Scientist: The target is a protein tyrosine phosphatase from Enterobacter: MFRRILVICTGNICRSPAGERLLRRALPGVVVDSAGTLGITGYPADRMMQAVCEAGGISLDGHLSRPVTPSLMRVYDLLLAMEQSHISHLTALAPEARGKILLFSHWSENVSHKNINDPYGQNRQAFEQVFFQLEQAARAWAQHLRG

The starting antibody Fv, numbered sequentially along each chain, is: VH: QVQLQQSGADLVRPGASVKLSCTASGFTLTNYYMHWVKQRPEQGLEWIGRIDPGDGETKYAPKFQDKATLTADTSSNTAYLQLSSLTSEDTAVYYCGRQASYISWGQGTTLTVSS VL: DIVMTQSQKLMSTSVGDRVSITCKASQIIGPYLAWYQQKPGQSPKPLIYLALRRVTGVPDRFTGSGSGTDFTLTINNVQSDDLADYFCLQDKNEPLTFGAGTKLELK

In silico complex, binder last:
Amino acid sequence: MFRRILVICTGNICRSPAGERLLRRALPGVVVDSAGTLGITGYPADRMMQAVCEAGGISLDGHLSRPVTPSLMRVYDLLLAMEQSHISHLTALAPEARGKILLFSHWSENVSHKNINDPYGQNRQAFEQVFFQLEQAARAWAQHLRG
Amino acid sequence: QVQLQQSGADLVRPGASVKLSCTASGFTLTNYYMHWVKQRPEQGLEWIGRIDPGDGETKYAPKFQDKATLTADTSSNTAYLQLSSLTSEDTAVYYCGRQASYISWGQGTTLTVSS
Amino acid sequence: DIVMTQSQKLMSTSVGDRVSITCKASQIIGPYLAWYQQKPGQSPKPLIYLALRRVTGVPDRFTGSGSGTDFTLTINNVQSDDLADYFCLQDKNEPLTFGAGTKLELK
């Protein structure tokens, strides 16, 4: 049974803040937080991701970016990354954690283990596509953990 | 391969208009802002504007609001920069750029405005 | 408009040296800063985006640092192939604005 989940992308400003809040909503009682493989401490979520999330009923208020560290990784039962390259980075950073690192999209119906691409710098349509992928993946986690 | 192929060098007379093209290969324009910038010899880069090919929305730097028109044709995967009422000040190299995580530029088009 | 200032217009260095090129924004831009390399007659080549992230294929001797208003591109172990202009770009707000550039030349 997972009690603490860490969601990881690169910058901790686009995908992982949205994934964090979507998964937190889908899994009441589970602690869900986020960080980035190259996160800079103290920045709010990307403006476009905030707008897309608000339109989808999710607030990113209060989010502050941060880097992932080995000590942070030890605090969580499960680490959910957006891309295979994040898994490789995290594994190199803390090899003992390999067994608890999965893709955020792990239970998504179309193709399990599919990357969720970085929308940073792209237009609203790109961010909406990523939001839909994150929402579907978060729902799939909730369904899997209930059954 | 992701590439932006810009139209060839052009020599035009003052007062004319010109339409520069930027054709994408290896990706489709729909999800990407397309930027245009101007670079004069020994000068920095100036942002002209950008277009969202998904809905046709444009933004321009104030200096270029009445000079430049940005369009995109998703069926030909091509972005366009039209420059009107050309003067010698429009002589420059023009770059188109696809914005993803960073902006990737085409090879540039040299425009020379001379009588 | 956000003004991007590169106070060093020209830097002379030797192969193997470490150089630091600075860029200052007139207001807080957070991580929304990119670095470009441009050689004579060529289009700008992206090196660093989001202040710290190296573009795929860029040698690891190029590193970005800084946040807020003050940013640095560091080139370790300078190679002769690194002779170029280097400029920053902010993409927090439109209009996008560029530093005037720092020309790196070898002694």

Colleague: All structures and binding effects here are predictions, not measurements, and may be mistaken.

Scientist: Heavy-chain H:Y33 rests against target Q122 and N123, and light-chain L:L52 against target I40. Is binding preserved in H:Y33L + L:L52W?

Colleague: No, predicted binding is greatly reduced. No reliable bound arrangement emerges, so contacts cannot explain why. The starting design remains the baseline.

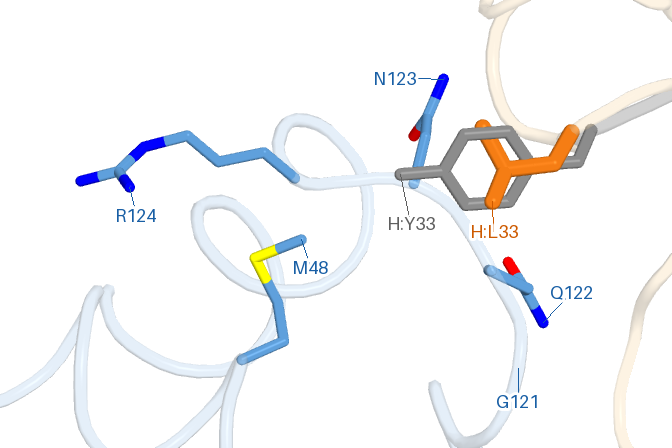
H:Y33L is shown near target M48 and G121 to R124, with the old side chain gray, the new one orange and target residues blue. Throughout, dashed lines are the polar contacts of just the one model drawn; the description keeps to bonds found in a majority of the models.

Scientist: L:R53 meets target T10 and L38 and forms a salt bridge with D118. Is H:Y33V + L:R53P a stronger binder than the baseline, or a weaker one?

Colleague: A far weaker one is predicted, with its placement on the target uncertain. Losing the tyrosine ring or constraining CDR-L2 with proline might be responsible.

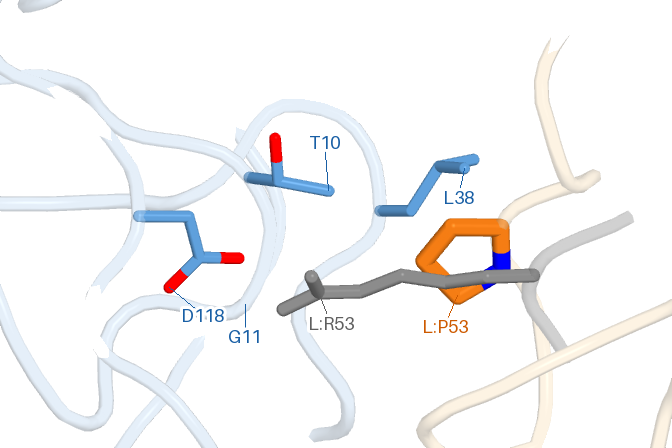
L:R53P is shown with target T10, G11, L38 and D118.

Scientist: L:Y32 lies against target I13 and Y120. Does L:Y32H undermine what the baseline does well?

Colleague: No, it is predicted to build on it, and becomes the baseline. Histidine hydrogen-bonds to Y120, suggesting that a smaller polar ring suits this spot. The gain comes despite losing the D118 salt bridge and the packing of H:Q99 with target G121 and L:L52 with I40.

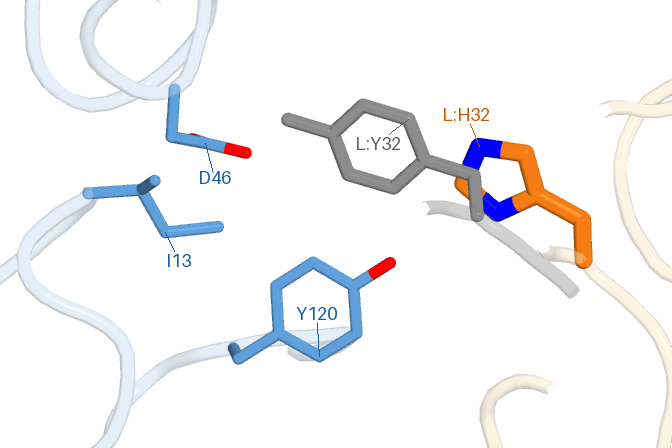
L:Y32H is shown with target I13, D46 and Y120.

Scientist: H:G54 only grazes target N123 and Q125, while H:Y33 contacts Q122 and N123. Briefly, what is the binding consequence of H:Y33L + H:G54S?

Colleague: A steep predicted decline. Serine stays peripheral, and leucine keeps N123 but loses Q122. That loss may outweigh the contacts gained elsewhere, though the changes are not separated.

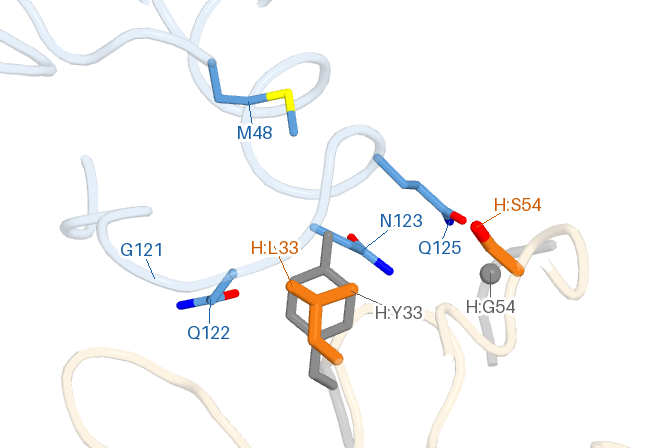
H:Y33L + H:G54S is shown with target M48, G121, Q122, N123 and Q125.

Scientist: In the baseline, L:R53 just brushes target T10, G11 and L38. Does H:G54L + L:R53F leave affinity intact?

Colleague: No, computed affinity drops sharply. Leucine reaches target Q125 and phenylalanine settles against L38, so the contacts offer no clear explanation.

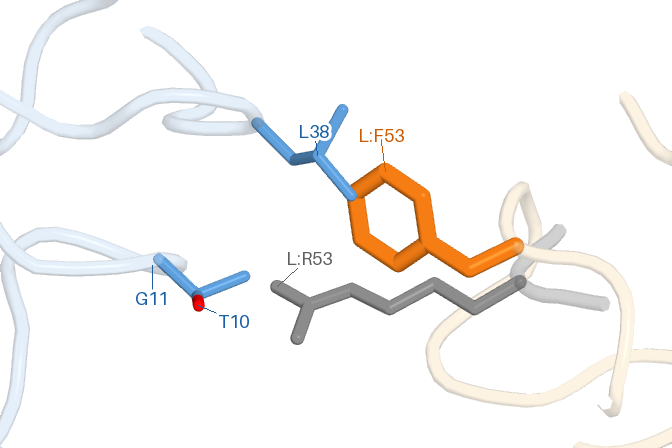
L:R53F is shown with target T10, G11 and L38.

Scientist: H:Y32 leans on target Q122. Is binding preserved with H:Y32L?

Colleague: No, modelled binding is much reduced. Leucine still touches Q122, but the antibody shifts on the target. The flat tyrosine ring probably helps set its orientation.

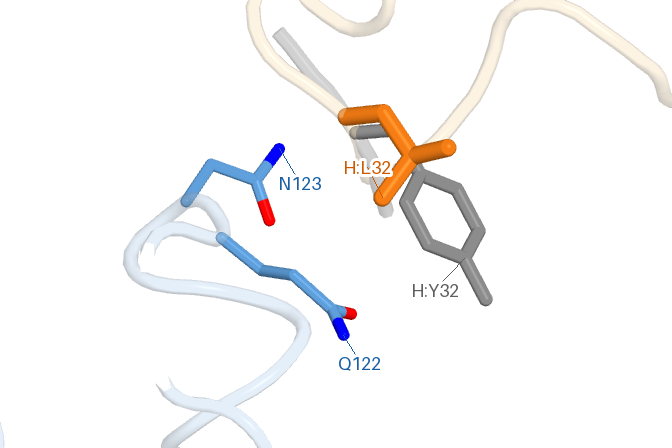
H:Y32L is shown with target Q122 and N123.

Scientist: In CDR-H3, H:A100 skims target Y120 to Q122, and H:S101 bonds backbone to backbone with Y120. Is H:A100D + H:S101W stronger or weaker than the baseline?

Colleague: Much weaker in the prediction, with no dependable complex to inspect. A new charge and a bulky ring may be hard to fit so near this target loop.

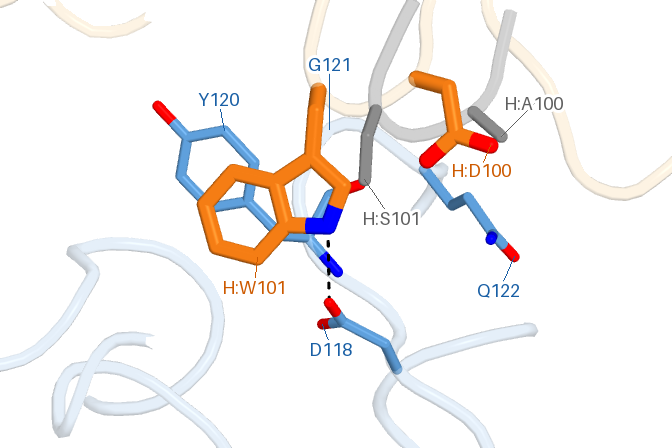
H:A100D + H:S101W is shown with target D118, Y120, G121 and Q122.

Scientist: L:L50 sits against target Y120, and H:Y33 against Q122 and N123. Does H:Y33H + L:L50M undermine the baseline?

Colleague: Yes, it is predicted to. Methionine retains Y120, while histidine keeps only N123. As with leucine at H:33, losing Q122 is a plausible cause.

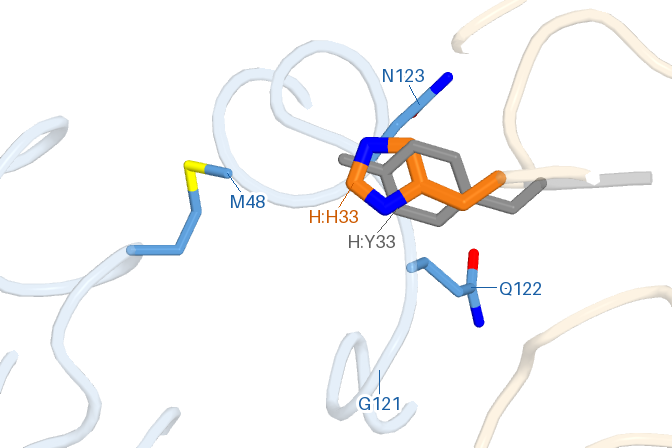
H:Y33H is shown with target M48, G121, Q122 and N123.

Scientist: H:Q99 hardly reaches target G121 and Q122, and L:R53 is similarly loose near T10, G11 and L38. What is the expected effect of H:Q99H + L:R53V?

Colleague: Improvement. Both changes enter the baseline. Histidine fits against G121, valine meets T10 and L38, and the light chain gains packing with target I40 and Y120. A ring may cover glycine well, and compact valine may suit the largely nonpolar patch, but neither can be credited alone.

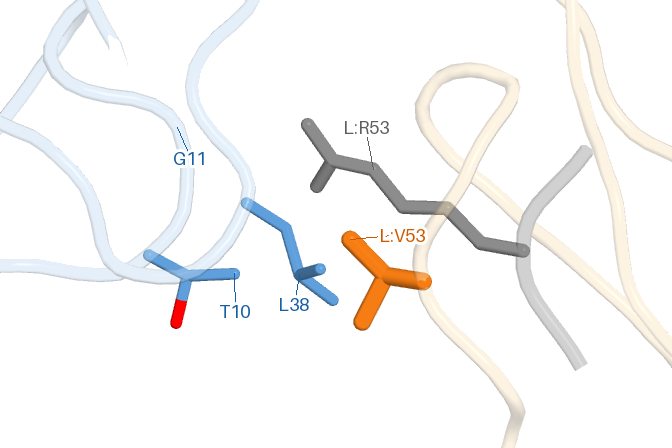
L:R53V is shown with target T10, G11 and L38.

Scientist: H:T30 and H:S101 hydrogen-bond through their backbones to target N123 and Y120, respectively. Does H:T30D + H:S101K leave affinity intact?

Colleague: Predicted affinity actually increases, making this the baseline. Both backbone bonds survive, aspartate hydrogen-bonds to target Q125, and lysine lies against D118, whose opposite charge may help. H:N31 also gains bonds to Q122 and Q125, and H:A100 closes on Q122. Either change could drive the gain.

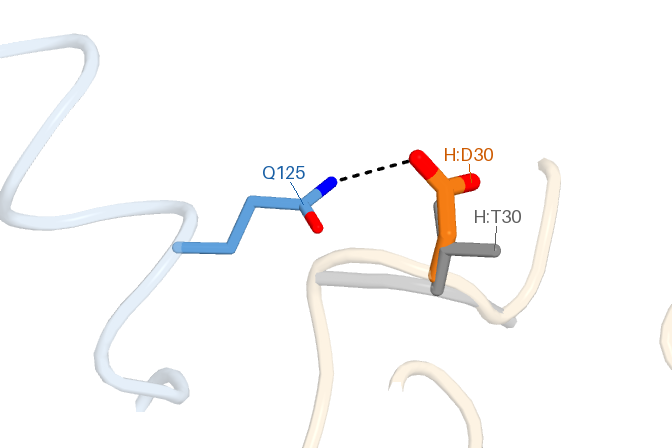
H:T30D is shown with target Q125.

Scientist: H:N31 now hydrogen-bonds to target Q122, N123, Q125 and Q129 and touches A126, while L:L50 contacts Y120. Is binding preserved in H:N31Y + L:L50W?

Colleague: No, predicted binding is reduced. Tyrosine spreads over the target helix, and tryptophan adds T10, G11 and I13. However, both H:30 and H:31 lose their bonds to Q125, so the extra bulk may come at the expense of polar fit.

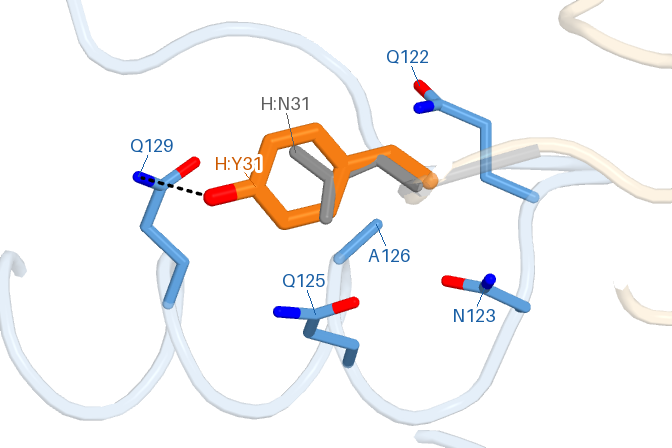
H:N31Y is shown with target Q122, N123, Q125, A126 and Q129.

Scientist: L:H32 hydrogen-bonds to target Y120, and L:N93 to target R47. Which describes L:H32Y + L:N93S, a stronger binder or a weaker one?

Colleague: A weaker one, as modelled. Tyrosine again touches I13 and Y120, but both hydrogen bonds disappear. That agrees with the earlier preference for histidine, though serine's lack of a stable contact may contribute.

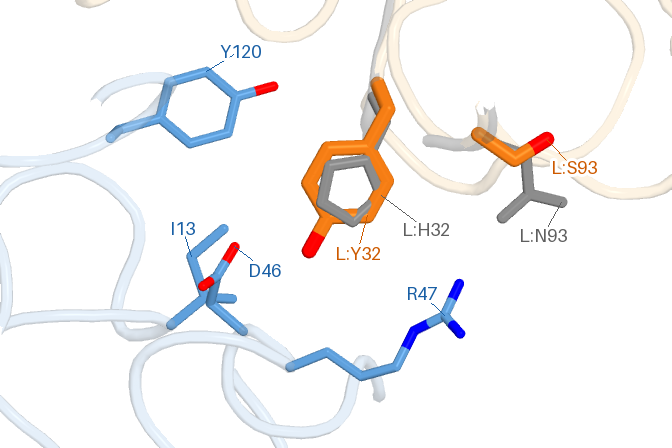
L:H32Y + L:N93S is shown with target I13, D46, R47 and Y120.

Scientist: L:L52 spans target L38 and I40, and the L:K92 backbone bonds to R47. Does L:L52I + L:K92G undermine the baseline?

Colleague: Yes, according to the prediction. Isoleucine keeps only I40, and glycine makes no lasting contact. Altered branching or a more flexible CDR-L3 could account for it.

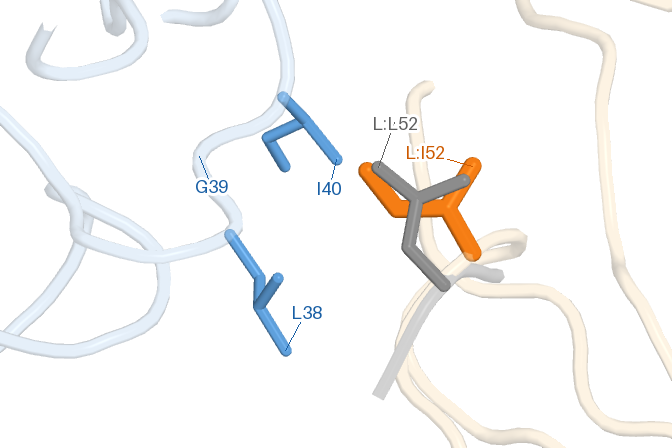
L:L52I is shown with target L38, G39 and I40.

Scientist: With H:Y32 against target Q122 and L:L52 against L38 and I40, how would you sum up H:Y32T + L:L52E?

Colleague: A large predicted decline. Threonine merely grazes target N123, and glutamate scarcely reaches L38 and G39. Removing the ring and placing a charge by a hydrophobic patch may both be costly.

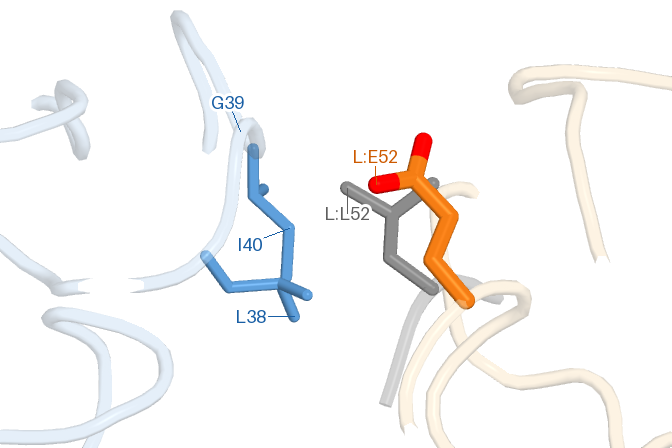
L:L52E is shown with target L38, G39 and I40.

Scientist: Which design is best overall?

Colleague: H:T30D + H:Q99H + H:S101K + L:Y32H + L:R53V, predicted to bind far better than the start, with a confidently modelled interface: VH: QVQLQQSGADLVRPGASVKLSCTASGFTLDNYYMHWVKQRPEQGLEWIGRIDPGDGETKYAPKFQDKATLTADTSSNTAYLQLSSLTSEDTAVYYCGRHAKYISWGQGTTLTVSS VL: DIVMTQSQKLMSTSVGDRVSITCKASQIIGPHLAWYQQKPGQSPKPLIYLALVRVTGVPDRFTGSGSGTDFTLTINNVQSDDLADYFCLQDKNEPLTFGAGTKLELK

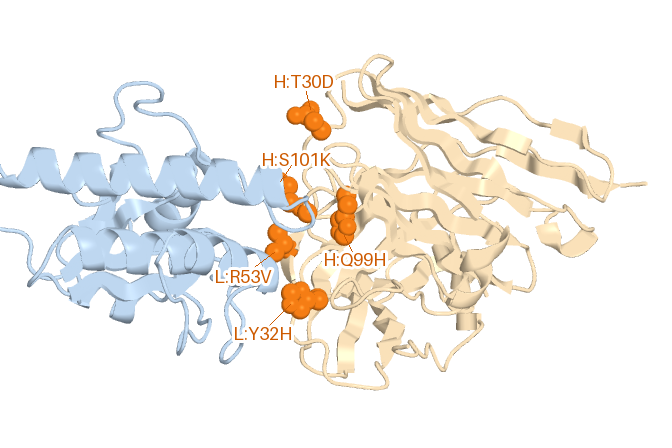
The final complex is shown with the target pale blue, the binder pale orange and side chains that differ from the start as orange spheres.

Scientist: What does this target want from a binder?

Colleague: The predictions favor a close grip on its D118 to N123 loop. That means tyrosines at H:32 and H:33 against Q122, a small hydrogen-bonding ring at L:32 for Y120, and backbone bonds from H:30, H:31 and H:101. Histidine at H:99 and lysine at H:101 also appear to fit, though each is supported only by a paired change.

Around that core, they favor short polar side chains at H:30 and H:31 for target Q125 and Q129, leucine at L:52 and valine at L:53 for the T10, L38 and I40 patch, and retained bonds from L:92 and L:93 to R47. They disfavor designs that shrink those heavy-chain tyrosines, put glutamate or proline in CDR-L2, or add large aromatics at H:31, H:101, L:50 or L:53, even where the added bulk makes more contacts.